Engineer: The target is the Sphingomonas flagellar basal-body rod modification protein FlgD: MQYSQVEQSIQQTGVLRNMLDKLSSDDLTSAGQLIGKTAEFDSSVSGFSDDNPAEWRWTFGAKPTTLEAEVLDSAGQVVARAQVTADSSGTFTWDGALAAGGKAKEGTYVLRLTAKAADGSTIPANLTSVGKVQEVVSREGELWAGIGGVALPLAKLTRVAA
The starting antibody Fv is: VH: EVQLQQSGAELVRPGASVKLSCTASGFTFIAYSMHWVKQRPEQGLEWIGRIDTYDGDTRYAPKFQDKATITADTSSNTAYLQLSSLTSEDTAVYYCTRVLHSPEAYFDYWGQGTTLTVSS VL: DIQMTQTTSSLSASLGDRVTISCRASQDISNYLNWYQQKPDGTVKLLIYYTSKLQSGVPSRFSGSGSGTDYSLTISNLEQEDIATYFCQQAYSKYTTFGGGTKLEIK

Backbone model:
Amino acid sequence: MQYSQVEQSIQQTGVLRNMLDKLSSDDLTSAGQLIGKTAEFDSSVSGFSDDNPAEWRWTFGAKPTTLEAEVLDSAGQVVARAQVTADSSGTFTWDGALAAGGKAKEGTYVLRLTAKAADGSTIPANLTSVGKVQEVVSREGELWAGIGGVALPLAKLTRVAA
Amino acid sequence: EVQLQQSGAELVRPGASVKLSCTASGFTFIAYSMHWVKQRPEQGLEWIGRIDTYDGDTRYAPKFQDKATITADTSSNTAYLQLSSLTSEDTAVYYCTRVLHSPEAYFDYWGQGTTLTVSS
Amino acid sequence: DIQMTQTTSSLSASLGDRVTISCRASQDISNYLNWYQQKPDGTVKLLIYYTSKLQSGVPSRFSGSGSGTDYSLTISNLEQEDIATYFCQQAYSKYTTFGGGTKLEIK
């Protein structure tokens, strides 16, 4: 069962990769099929809205000794901090709760991860942003997915799930 | 508190290259793409190109494809415009500006401009 | 590729007037139309984005309208600080383009 689930995940990844290649070249009608689905983008930029918590997935090439997460707004303010379990991969979901109290405005937010190895050196993160596609728009001659007040180009789309 | 501070005026000879800089402060640099716009005297604004500051992806208007190179350094929050093989047609004011990753695309803040004079 | 035309290159008006500046696109740009103000000192500011949305800090006497290929910027109750050149810009296509500008002067 574990082996079978791994093979099914590999096959789903291959199907998603083929679909992503086709969607990056397709017109607006085909991309409309993304609306309502959860999408992953190669970006540290995520959208937050009342209906879309900001969400990121991360990986490191090595297991960090310490890991701190900071959420930044577009104005450069750190609006939330969290100590995160120092694993080689994980997810971070932010419900908009501000460190100063209250709720964040809808909009664009960036996750900054600070990961250090035992020798104190910095370990770079691979980040993806995750969210439910609310619209697809054609702008700047590209197709973009609208998620929680952010727009991300479909060229950066890495995963789609129901 | 948002600032896009551009480098000072340049006087250069034809055939040379120049690298203009735009240092950002007061906002999250990688949440924006950085753009460059040219304005010749008594002429309108021309978009040169942009860079996505997260991954360095660039796009150029066709007129500038072989003229301009846009780079960014996230450690210093600085975008650069390099112009090669300068001619008198490159004499202009050059603006840096930014676009937030939002559903609408607009230039919400502009640098002060850098005057480039190409003179023999 | 998309040509933006501001047919009026220069406009003279009195303080307190209502002024309308037109902009026409060579094709439908789906409301991806922005307006900028350039002061005589070269300072450029966003006024209106996505046809009609007012940028934060911009006075409410500025408004935008239009659709398809035809767009306009309206300044009600003209003030001395409104002496500037106004540019439209389309953000619809792969290569964004600007109108030629409309220089506004006060009599």
């Amino acid at each position: 069962m574990q082996y079978s689930q791994v093979e099914q995940s590999i096959q789903q990844t291959g199907v998603l990769r083929n679909m992503l290649d086709k969607l990056s070249s397709d017109d607006l009608t085909s991309a409309g099929q993304l609306i309502g689905k959860t999408a992953e983008f190669d970006s540290s930029v995520s959208g937050f809205s009342d209906d879309n918590p900001a969400e990121w997935r991360w990986t490191f090439g090595a297991k960090p000794t310490t890991l701190e997460a900071e959420v930044l707004d577009s104005a450069g303010q750190v609006v939330a901090r969290a100590q995160v379990t120092a694993d080689s991969s994980g997810t971070f979901t932010w419900d908009g709760a501000l460190a100063a109290g209250g709720k964040a405005k809808e909009g664009t937010y960036v996750l900054r991860l600070t990961a250090k190895a035992a020798d104190g050196s910095t370990i770079p993160a691979n980040l993806t942003s995750v969210g439910k596609v609310q619209e697809v728009v054609s702008r700047e001659g590209e197709l973009w997915a609208g998620i929680g007040g952010v727009a991300l180009p479909l060229a950066k789309l890495t995963r789609v799930a129901a | 508190e948002v600032q896009l501070q551009q480098s000072g005026a340049e006087l250069v000879r034809p055939g040379a290259s120049v690298k203009l800089s735009c240092t950002a402060s007061g906002f999250t640099f990688i949440a924006y793409s950085m753009h460059w716009v040219k304005q010749r005297p008594e002429q309108g604004l021309e978009w040169i190109g942009r860079i996505d500051t997260y991954d360095g992806d660039t796009r150029y208007a066709p007129k500038f494809q072989d003229k301009a190179t846009i780079t960014a350094d996230t450690s210093s929050n600085t975008a650069y415009l390099q112009l090669s093989s300068l001619t008198s047609e490159d004499t202009a004011v050059y603006y840096c500006t930014r676009v937030l990753h939002s559903p609408e695309a607009y230039f919400d803040y502009w640098g002060q401009g850098t005057t480039l004079t190409v003179s023999s | 590729d998309i040509q933006m035309t501001q047919t009026t290159s220069s406009l003279s008006a009195s303080l307190g007037d209502r002024v309308t500046i037109s902009c026409r696109a060579s094709q439908d740009i789906s409301n991806y139309l922005n307006w900028y103000q350039q002061k005589p000192d070269g300072t450029v500011k966003l006024l209106i984005y996505y046809t009609s949305k007012l940028q934060s800090g911009v006075p409410s006497r500025f408004s935008g309208s239009g659709s398809g290929t035809d767009y306009s910027l309206t300044i009600s109750n003209l003030e001395q600080e409104d002496i500037a050149t106004y540019f439209c810009q389309q953000a619809y296509s792969k290569y964004t383009t600007f109108g030629g500008g409309t220089k506004l002067e006060i009599k």
How does it sit?

Analyst: Numbering sequentially along each chain, CDR-H1 lies against the target's S74–G76 loop and V110. In CDR-H2, VH D52 and D55 pair with target K156, and VH R50 and R59 with E142. CDR-H3 and VL meet the target's R139–G141 stretch. All structures and outcomes here are computed, not measured.

Engineer: VH R59 also hydrogen-bonds to target E140's backbone. Would R59I be a step backward?

Analyst: Yes, predicted binding worsens, and no reliable pose emerges. A branched hydrocarbon probably suits this acidic patch poorly.

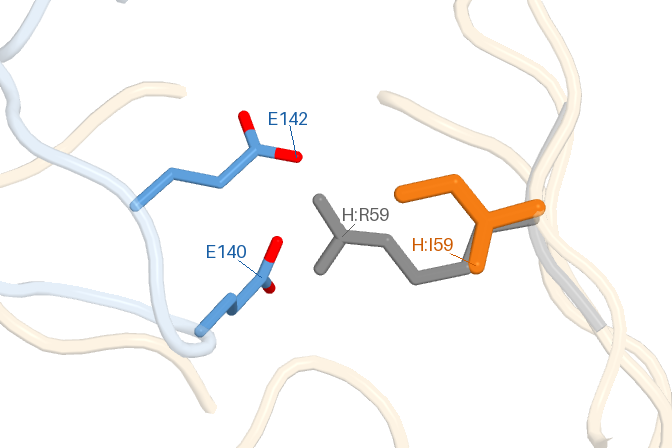
VH R59I near target E140 and E142, with the old side chain gray, the new one orange and target residues blue. Here and below, any dashes link polar atoms that lie close in one sampled model; a bond that most other predictions lack is treated as absent in the text.

Engineer: VH A31 grazes target V45 and V110. Does A31T raise, lower or preserve binding?

Analyst: It lowers predicted binding and leaves the placement uncertain. Such faint contacts don't explain why.

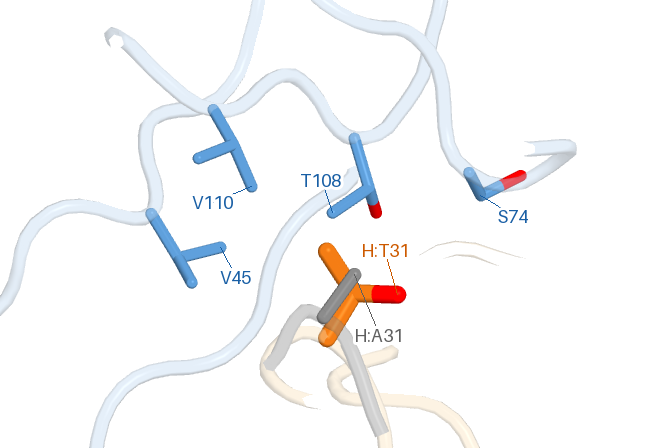
VH A31T with target V45, S74, T108 and V110.

Engineer: VH L100 rests against target T108. True or false: L100R would outperform the starting design.

Analyst: False, it is predicted to underperform, with no dependable pose. Arginine's length and charge may not fit where leucine does.

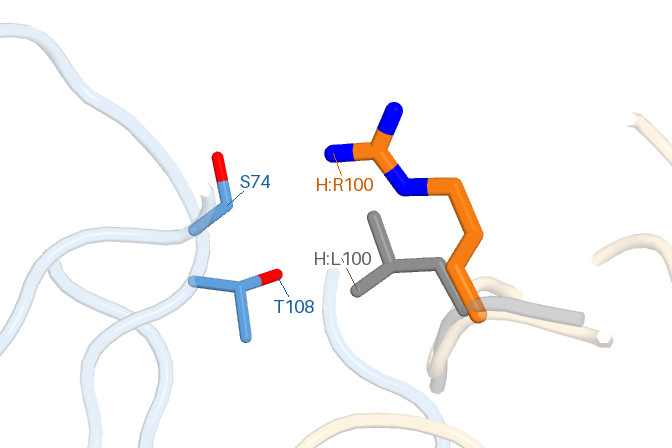
VH L100R with target S74 and T108.

Engineer: VH P103's backbone hydrogen-bonds to target R139. Imagine changing only this, to P103Y. How would affinity compare?

Analyst: Predicted affinity is lower, and the pose is unresolved. A large, rigid ring may be hard to accommodate here.

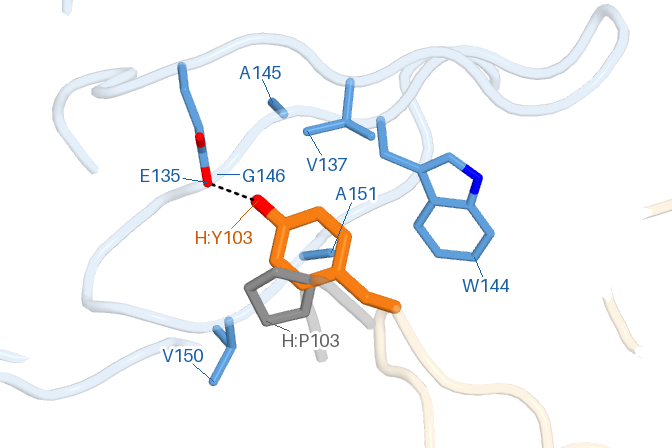
VH P103Y with target E135, V137, W144 and A151.

Engineer: VL Y32, in CDR-L1, leans on target R139. Does Y32D tend to improve or spoil binding?

Analyst: It greatly improves predicted binding and joins the best design so far. The aspartate only brushes target S138 and R139, while VH H101 gains contact with target W144. Negative charge near R139 may help, though no salt bridge appears; removing the ring may also let CDR-H3 settle.

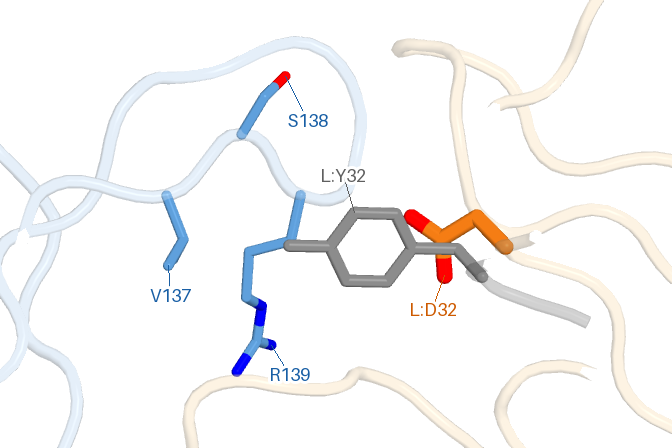
VL Y32D with target V137, S138 and R139.

Engineer: VH S102's backbone bonds to target R139, and VH P103 now touches target A151. Would S102G with P103L be a step backward?

Analyst: Yes, predicted binding worsens sharply, with no trustworthy pose. Adding glycine while removing proline could loosen CDR-H3, but this trial cannot separate the changes.

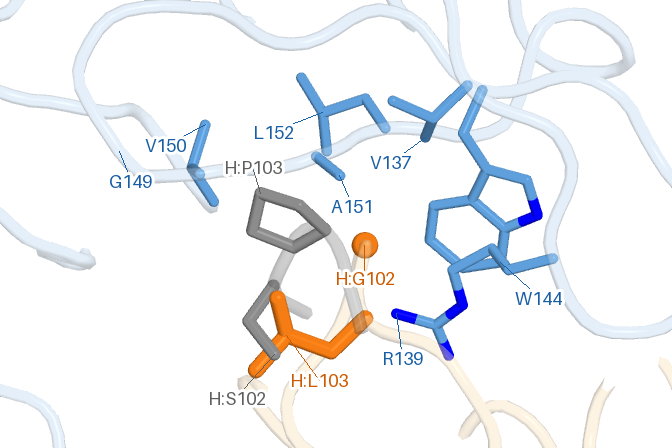
VH S102G and P103L, laid onto the earlier pose, near target V137, R139, W144 and A151.

Engineer: VH H101 touches target W144 and bonds through its backbone to T108 and A151. Does H101Y, together with P103L at that A151 contact, raise, lower or preserve binding?

Analyst: The pair raises predicted binding, and both carry forward. Tyrosine keeps those contacts and adds target V45, while leucine covers target E135, V137 and A151. Fuller packing against these strands probably helps, though neither change earns the credit alone.

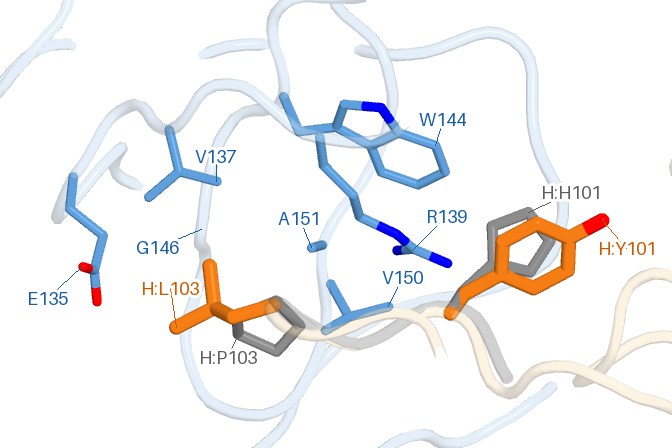
VH H101Y and P103L with target E135, V137, W144 and A151.

Engineer: VH A105 nestles against target R139 and E140. True or false: A105Y would outperform the best design so far.

Analyst: False, it is predicted to fall far short, without a convincing pose. There is probably too little room for a ring.

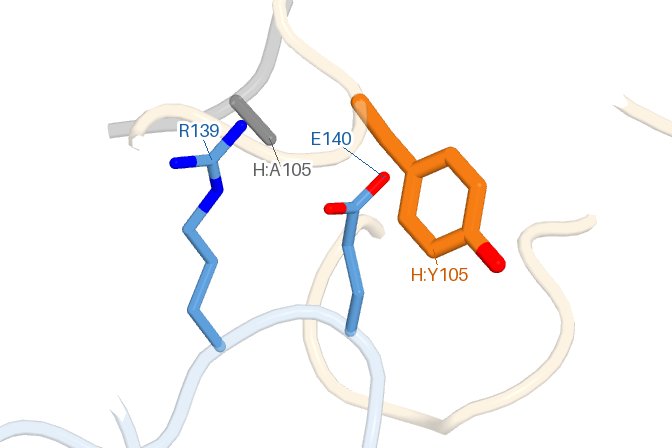
VH A105Y, laid onto the earlier pose, beside target R139 and E140.

Engineer: VH S102 still bonds to target R139 through its backbone. With S102A alone, how would affinity compare?

Analyst: Predicted affinity is much lower. That bond survives, but backbone bonds from VH Y101 to target A151 and from VL Y92 to target E140 disappear. Serine's hydroxyl may hold the loop in shape, which would also fit the glycine result.

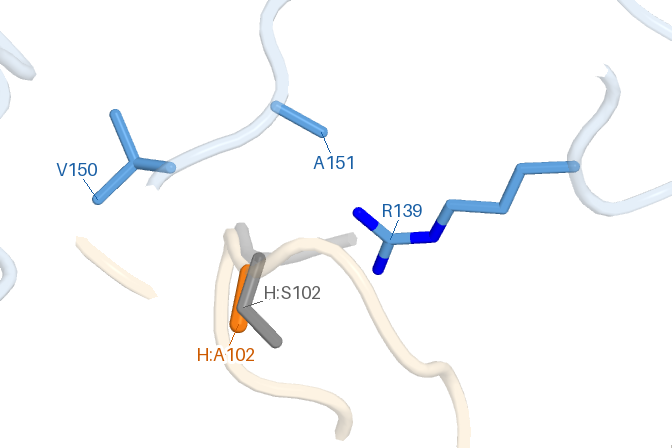
VH S102A with target R139, V150 and A151.

Engineer: VH T28 touches target S74 and V110 and bonds to the backbone of D73, S74 and G76. VH L100 touches target T108, and its backbone bonds to R139. Do T28E and L100F together improve or spoil binding?

Analyst: They badly spoil predicted binding, and no pose is well supported. Both are larger and glutamate adds charge, so either could disturb a close fit.

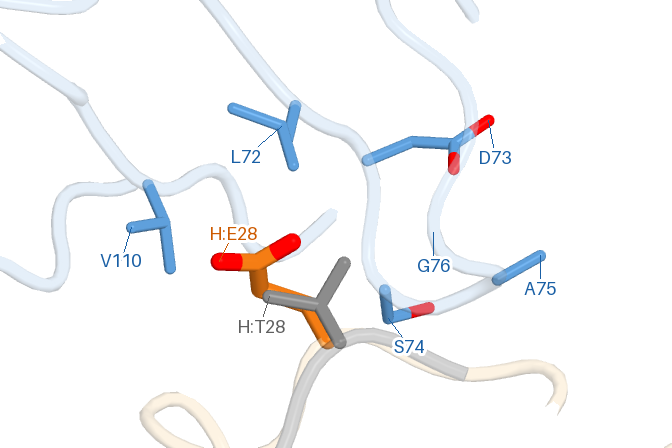
VH T28E, laid onto the earlier pose, near target D73, S74, G76 and V110.

Engineer: VH R59 still pairs with target E142 and bonds to E140's backbone. Would R59Y be a step backward?

Analyst: No, the prediction is more like standing still, so arginine stays. Tyrosine only skims E142, and VH R50 switches its salt bridge from E142 to E140. VH L103 loses target A151, and VL Y92 its E140 bond. The charge at VH 59 thus seems dispensable; a polar ring may be tolerated where isoleucine, tried on an earlier design, is not.

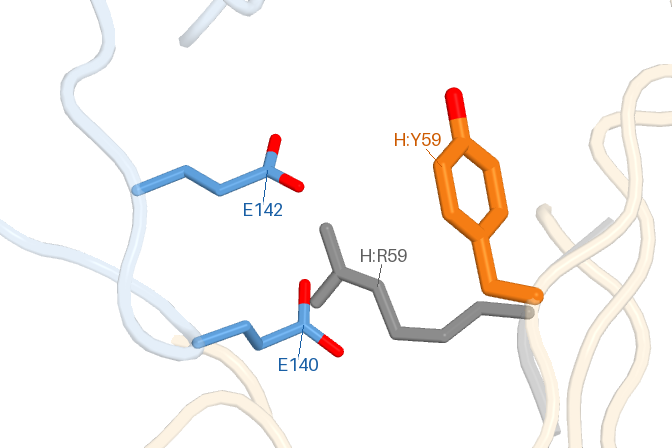
VH R59Y with target E140 and E142.

Engineer: VL A91, in CDR-L3, forms a backbone-to-backbone bond with target E140. Does A91W raise, lower or preserve binding?

Analyst: It raises predicted binding and enters the best design so far. Tryptophan lies against E140 instead of making that bond, and VH L103 reaches target G149. The added packing apparently outweighs the losses, which include VH R50's salt bridge and VH R59's packing with target E142, and VH Y101's bond to target T108.

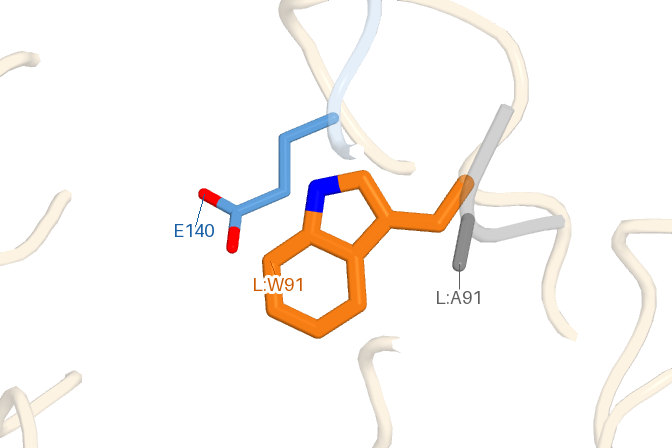
VL A91W with target E140.

Engineer: VH T28 keeps its bonds to the target's D73–G76 backbone and now touches L72 too. True or false: T28H would outperform the best design so far.

Analyst: False, it is predicted to do far worse. Histidine touches target L72, G76 and V110 and keeps the S74 backbone bond, but those to D73 and G76 vanish, and VH I30 leaves V110. Threonine's compact, hydroxyl-bearing side chain seems matched to this loop, consistent with the glutamate trial.

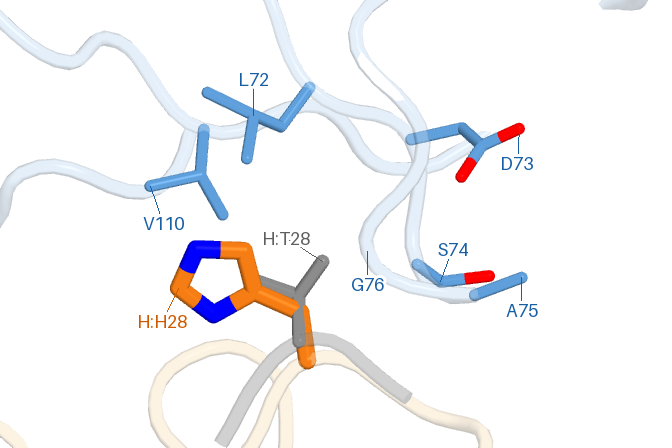
VH T28H with target L72, D73, S74, G76 and V110.

Engineer: VH Y101 sits against target V45 and W144, with a backbone bond to A151. With Y101R alone, how would affinity compare?

Analyst: Predicted affinity is far lower, with no clear pose. This hydrophobic patch probably prefers a ring, and nearby target R139 and K156 could repel arginine.

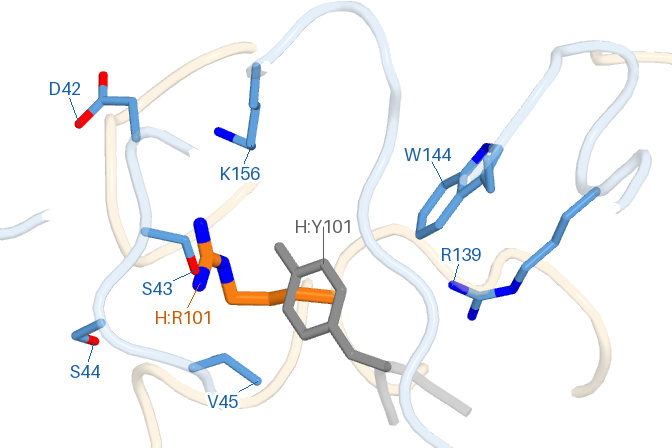
VH Y101R, laid onto the earlier pose, near target V45, R139, W144 and K156.

Engineer: Which design is best overall?

Analyst: The one carrying VH H101Y and P103L with VL Y32D and A91W. It has a confidently modelled interface and is predicted to bind far better than the start: VH: EVQLQQSGAELVRPGASVKLSCTASGFTFIAYSMHWVKQRPEQGLEWIGRIDTYDGDTRYAPKFQDKATITADTSSNTAYLQLSSLTSEDTAVYYCTRVLYSLEAYFDYWGQGTTLTVSS VL: DIQMTQTTSSLSASLGDRVTISCRASQDISNDLNWYQQKPDGTVKLLIYYTSKLQSGVPSRFSGSGSGTDYSLTISNLEQEDIATYFCQQWYSKYTTFGGGTKLEIK

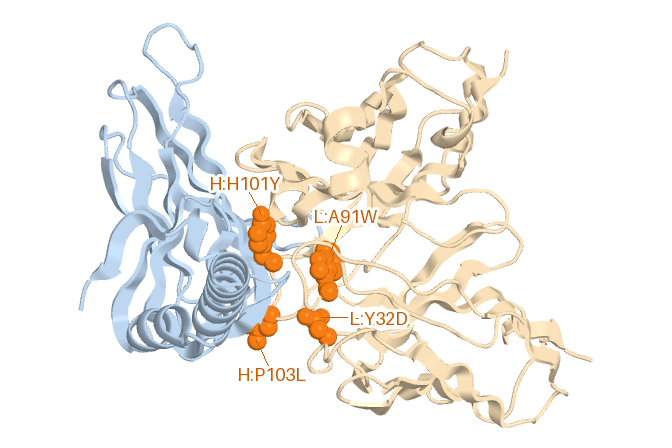
The final complex, with the target pale blue, the binder pale orange and changed side chains as orange spheres.

Engineer: What does this target want from a binder?

Analyst: The predictions favor threonine at VH 28 for the target's D73–G76 backbone, and a CDR-H3 with leucine at 100, a ring at 101 against target V45 and W144, serine at 102, leucine at 103 and small alanine at 105. They favor aspartate at VL 32 near target R139 and tryptophan at VL 91 against E140. VH D52 and D55 pair with target K156 in the final model, though neither is varied. VH 59 accepts arginine or tyrosine.

The predictions argue against arginine at VH 100 or 101, tyrosine at VH 103 or 105, isoleucine at VH 59, threonine at VH 31, and giving up the hydroxyl at VH 28 or 102.